# Editing a minibinder against a PadR family transcriptional regulator

The target is a PadR family transcriptional regulator.

Target sequence: MVPCPEAMRIGSMVKFYTLCLLKEGPKHGYDLLTQLKVKLDSGISTSQVYPFLASLEKHGYIAVKRTGQRGKKVYRLTAEGQLFVNGFLQRFGDLVHLALEPKLRSCTHCGCKLLEGGVQERMGGRKLTFCCHHCAGSFRKMHH

Starting binder sequence: PPEPEEIMEAARRFAREGAEGLEELLEALRKLAEEYDSPEFQAFISIFIEAAEKVSENDSGREEVVEVIRQFFIIFFMED

All structures and effects on binding are computed, judged from predicted models of the interface rather than measured.

## Phenylalanine at 47

Problem: With the starting binder as parent, what does phenylalanine in place of Ile47, in helix 3, do?

Solution: It is predicted to weaken binding. The ring meets the same target residues as isoleucine, Phe92, Leu95 and Val96, but the binder shifts. Its Asp37 and Ser38 lose the target's Arg9, and its Glu64 approaches the like-charged target Asp94, which may explain the cost.

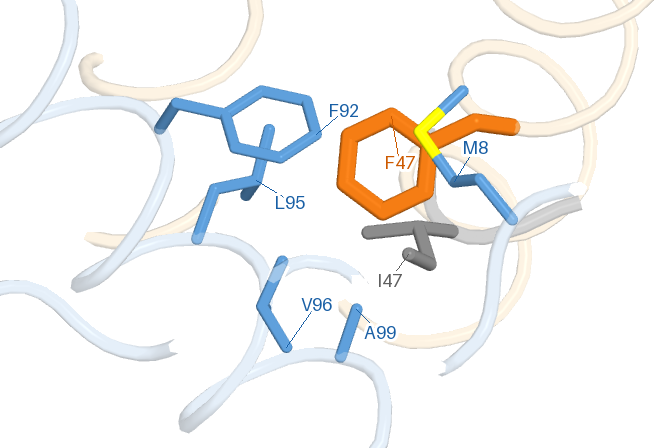
Phenylalanine in place of Ile47 near target Phe92, Leu95 and Val96, with the old side chain gray, the new orange and target residues blue. Each close-up shows one of several predicted models, with close polar atoms joined by dashes; the discussion ignores those that don't recur across predictions.

## Aspartate at 40, tryptophan at 48, glutamate at 54

Problem: How does helix 3 take aspartate in place of Glu40, tryptophan in place of Phe48 and glutamate in place of Lys54?

Solution: Predicted binding weakens sharply, and no reliable pose emerges. In the parent, these positions meet the target's Met13, its Phe92 and Leu95, and its Leu98–Ala99 backbone, respectively. Crowding or lost hydrogen bonds could be responsible, but the edits cannot be separated.

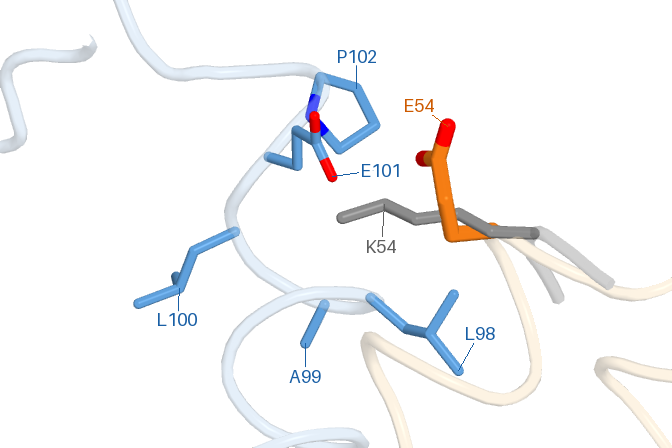
Glutamate in place of Lys54, with target Leu98 through Pro102.

## Leucine at 44, glutamine at 64

Problem: What follows from leucine in place of Phe44, in helix 3, and glutamine in place of Glu64, in helix 4?

Solution: The pair is predicted to weaken binding. Leucine keeps the target's Phe92 but loses Phe16, while neutral glutamine gives up the salt bridge to target Arg91. This variant cannot show which loss matters.

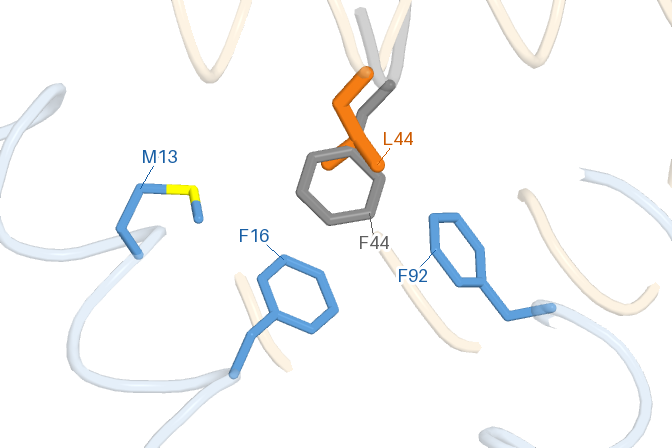
Leucine in place of Phe44, with target Met13, Phe16 and Phe92.

## Glutamine at 65, arginine at 78, lysine at 79

Problem: Helix 4 gets glutamine in place of Val65, and the tail gets arginine in place of Met78 and lysine in place of Glu79. What happens?

Solution: Binding is predicted to be far weaker, with the binder's placement uncertain. The parent's Val65 rests on target Leu95, and its Met78 lies among target Phe52, Leu56 and Tyr61. Polar replacements plausibly suit these oily surfaces poorly, though no edit is isolated.

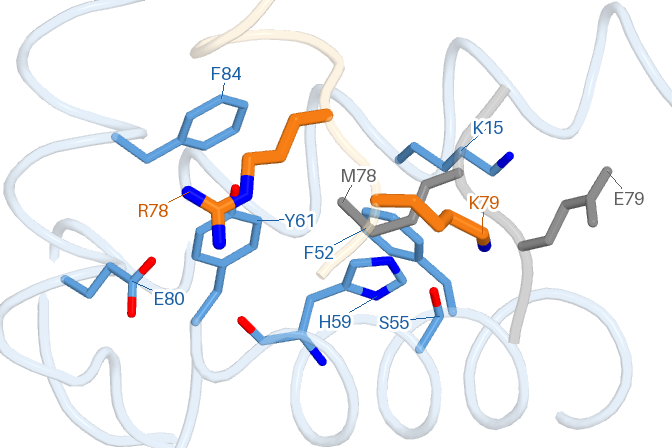
Arginine in place of Met78 and lysine in place of Glu79, laid onto the parent's pose near target Lys15, Phe52, Ser55 and Tyr61.

## Methionine at 77, glutamate at 80

Problem: Near the binder's end, what comes of methionine in place of Phe77 and glutamate in place of Asp80?

Solution: The variant is predicted to bind more weakly. Phe77 only grazes target Lys15, whereas methionine touches target Pro3, and position 80 stays marginal. Elsewhere, binder Met78 loses target Phe52 and binder Asp37 loses its hydrogen bond to target Arg9, suggesting an indirect cost.

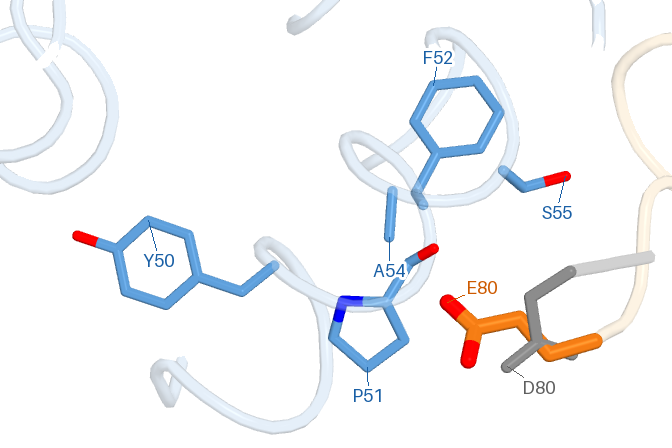
Glutamate in place of Asp80, near target Pro51, Phe52 and Ser55.

## Glutamate at 80

Problem: What does glutamate in place of Asp80, the binder's last residue, do alone?

Solution: Predicted binding is essentially unchanged, and the parent stays. Where aspartate only brushes the target, glutamate rests on Pro51 and forms a backbone hydrogen bond with Ser55, without evident benefit. This points to the methionine, or the pairing, as the previous variant's liability.

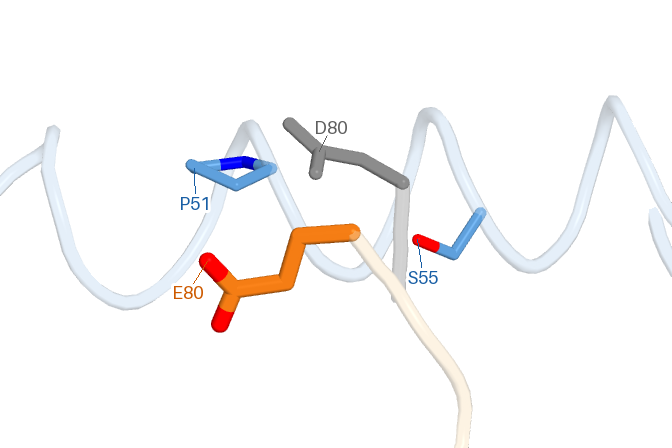
Glutamate in place of Asp80, with target Pro51 and Ser55.

## Valine at 44

Problem: How does helix 3 fare with valine in place of Phe44?

Solution: The edit is predicted to strengthen binding, and this variant becomes the parent. Valine keeps target Phe92 and loses Phe16, and some contacts elsewhere disappear, so the contacts do not explain the gain. Leucine also lost Phe16, hinting that the earlier setback came from glutamine at 64 or from leucine's shape.

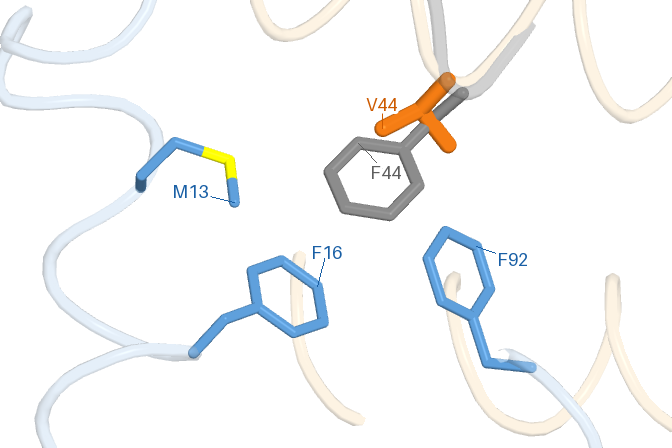
Valine in place of Phe44, with target Met13, Phe16 and Phe92.

## Tyrosine at 38, leucine at 47, phenylalanine at 78

Problem: What results from tyrosine in place of loop residue Ser38, leucine in place of Ile47 and phenylalanine in place of Met78?

Solution: A large drop in binding is predicted, with no dependable pose. The parent's Ser38 skims target Ser12, its Ile47 covers target Leu95, Val96 and Ala99, and its Met78 nestles beside target Phe52 and Tyr61. A rigid ring may fit worse than flexible methionine, but any of the edits could be responsible.

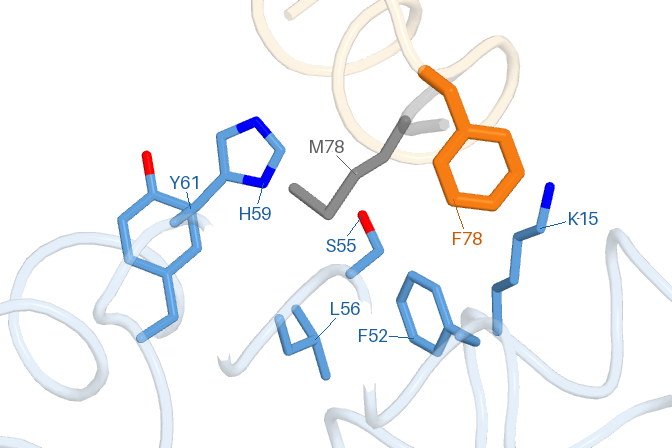
Phenylalanine in place of Met78, with target Phe52, Leu56, His59 and Tyr61.

## Methionine at 54, valine at 72

Problem: What is the effect of methionine in place of Lys54, in helix 3, with valine in place of Phe72, in helix 4?

Solution: Together they are predicted to weaken binding greatly. Lysine hydrogen-bonds to the backbone of target Leu98, Ala99 and Glu101, whereas methionine, lacking the amine, merely leans on Ala99. Valine retains target Phe88 but cannot reach Phe16 as phenylalanine does. Both losses may contribute.

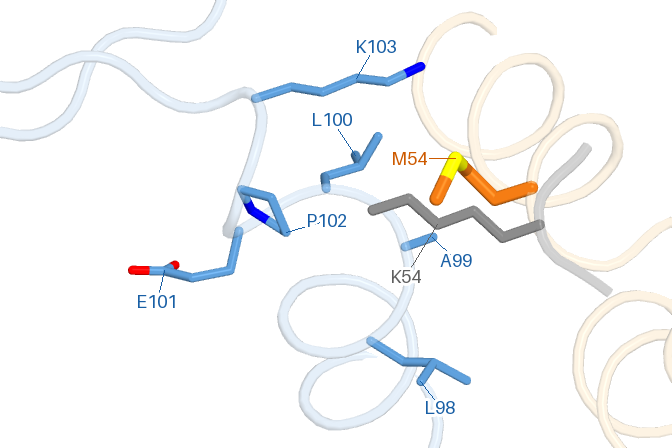
Methionine in place of Lys54, with target Leu98 through Lys103.

## Tyrosine at 48, asparagine at 67

Problem: How does the binder respond to tyrosine in place of Phe48 and, in helix 4, asparagine in place of Glu67?

Solution: Predicted binding falls steeply, and the pose becomes unreliable. The parent's Glu67 scarcely meets target Arg91, while its Phe48 sits against target Phe92 and Leu95. A hydroxyl buried in that nonpolar patch is the likelier cause, though it is not tested alone.

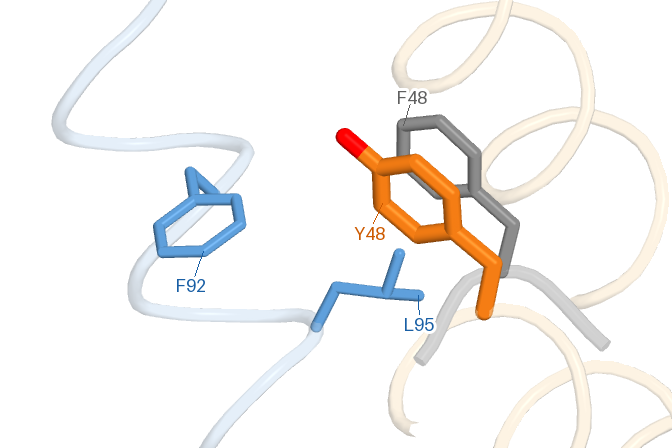
Tyrosine in place of Phe48, with target Phe92 and Leu95.

## Tryptophan at 47

Problem: What does tryptophan in place of Ile47 do in helix 3?

Solution: It leaves predicted binding about the same and is not carried forward. Tryptophan keeps target Val96 and Ala99, trading Leu95 for Phe92. Bulk alone therefore seems not to explain phenylalanine's earlier result, although that variant had a different parent.

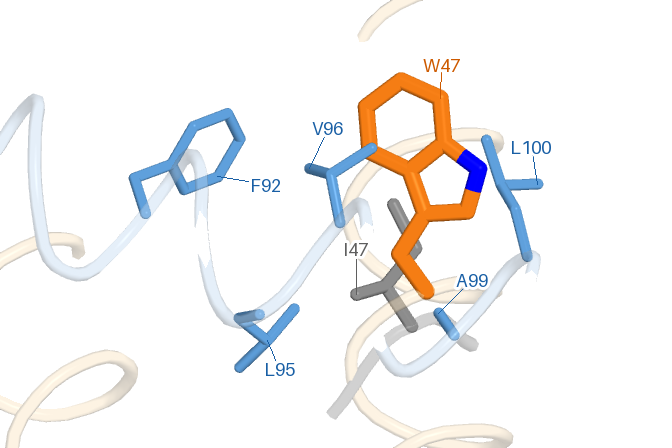
Tryptophan in place of Ile47, with target Phe92, Leu95, Val96 and Ala99.

## Tryptophan at 74 and 75

Problem: What happens in helix 4 with tryptophan in place of both Ile74 and Ile75?

Solution: Much weaker binding is predicted. Position 74 goes from grazing target Phe84 to resting on Tyr61, but position 75 loses its packing against target Phe16, Leu19, Phe84 and Phe88, leaving a backbone hydrogen bond to Lys15. The binder shifts, suggesting that the paired rings are too bulky.

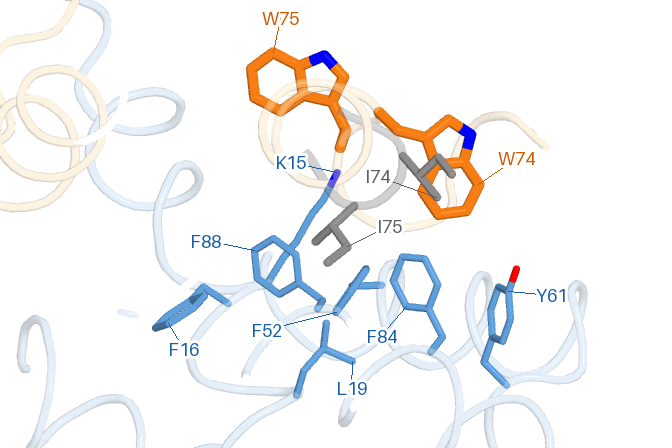
Tryptophan in place of Ile74 and Ile75, with target Phe16, Leu19, Tyr61, Phe84 and Phe88.

## Glutamine at 76, tyrosine at 77

Problem: At the end of helix 4, what follows from glutamine in place of Phe76 and tyrosine in place of Phe77?

Solution: These edits are predicted to strengthen binding, giving a new parent. Glutamine gives up packing on target Phe16 but hydrogen-bonds to the backbone of Ile10 and Ser12. Tyrosine rests on target Ile10, where phenylalanine only brushed Lys15. Binder Tyr36, Ser38 and Phe41 also gain contacts with target Ile10 or Gly11, so the pair may help secure this stretch.

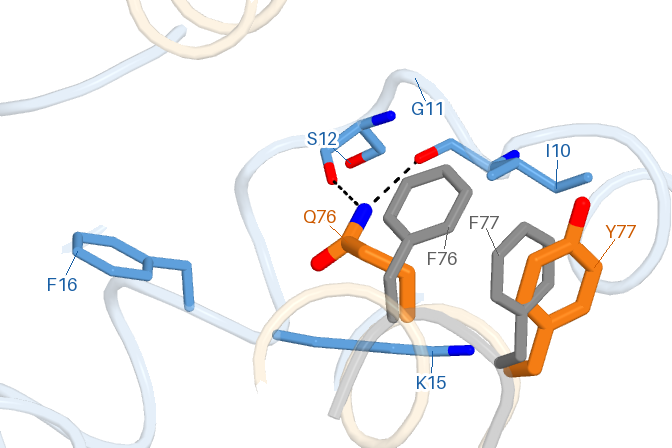
Glutamine in place of Phe76 and tyrosine in place of Phe77, with target Ile10, Gly11, Ser12 and Lys15.

## Alanine at 48

Problem: How does helix 3 respond to alanine in place of Phe48?

Solution: This single edit is predicted to weaken binding severely. Alanine loses the ring's contacts with target Phe92 and Leu95, and binder Ser38 and Met78 lose hydrogen bonds elsewhere. The ring appears to anchor the wider interface.

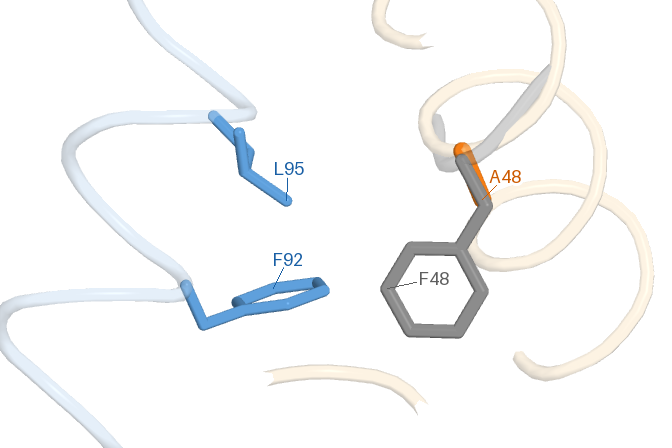
Alanine in place of Phe48, with target Phe92 and Leu95.

## Glycine at 40, arginine at 53, glutamate at 71

Problem: Helix 3 takes glycine in place of Glu40 and arginine in place of Glu53, while helix 4 takes glutamate in place of Gln71. What results?

Solution: Stronger binding is predicted, and all three edits pass into the parent. Glycine largely withdraws from target Met13 and Leu40, and position 53 has no lasting contact before or after. Glutamate keeps target Phe88, adds Phe84 and takes over the salt bridge to Arg91 from binder Glu64. That rearrangement may help, but no edit can be credited alone.

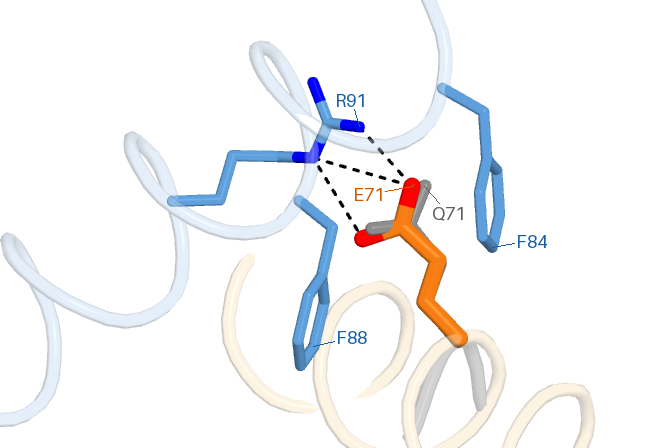
Glutamate in place of Gln71, with target Phe84, Phe88 and Arg91.

## Glutamate at 76

Problem: What does glutamate in place of Gln76 do at the end of helix 4?

Solution: It is predicted to weaken binding. Glutamate gains a salt bridge to target Lys15 and a hydrogen bond to Ser12, but loses glutamine's bonds to the Ile10 and Ser12 backbone. Binder Tyr36 and Ser38 also release that stretch. The amide, which can donate hydrogen bonds, seems to matter more than the added charge.

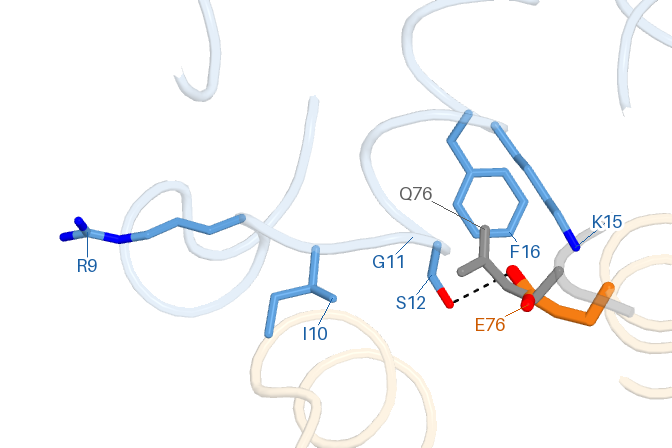
Glutamate in place of Gln76, with target Ile10, Gly11, Ser12 and Lys15.

## What this target wants

The best design carries Gly40, Val44, Arg53, Glu71, Gln76 and Tyr77. It is predicted to bind far more strongly than the starting binder, with a confidently modelled interface.

Final binder sequence: PPEPEEIMEAARRFAREGAEGLEELLEALRKLAEEYDSPGFQAVISIFIEAARKVSENDSGREEVVEVIREFFIIQYMED

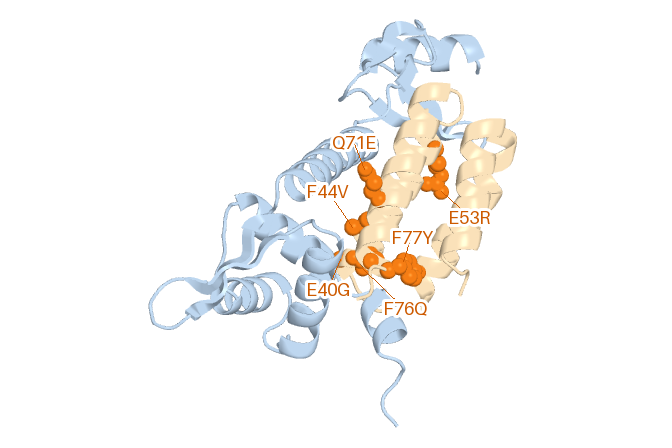
The final complex, with the target pale blue, the binder pale orange and side chains that differ from the start as orange spheres.

The predictions favor a hydrophobic core of well-fitted side chains. Binder Phe48 against target Phe92 and Leu95 is the clearest anchor, accompanied by small Val44 and by Ile47, where tryptophan is tolerated. Binder Phe72 and Ile75 cover the surface around target Phe88, and flexible Met78 fills the site beside target Phe52 and Tyr61, though these positions are changed only in combinations.

At the edges, the predictions favor polar partners: binder Lys54 for the backbone around target Ala99, an acid such as Glu71 for target Arg91, and neutral Gln76, alongside Tyr77, for the backbone around target Gly11.

They argue against alanine at binder position 48, phenylalanine at 47, glutamate at 76 and paired tryptophans at 74 and 75. Less certainly, they disfavor other rings at 48 and replacing Lys54 or Met78.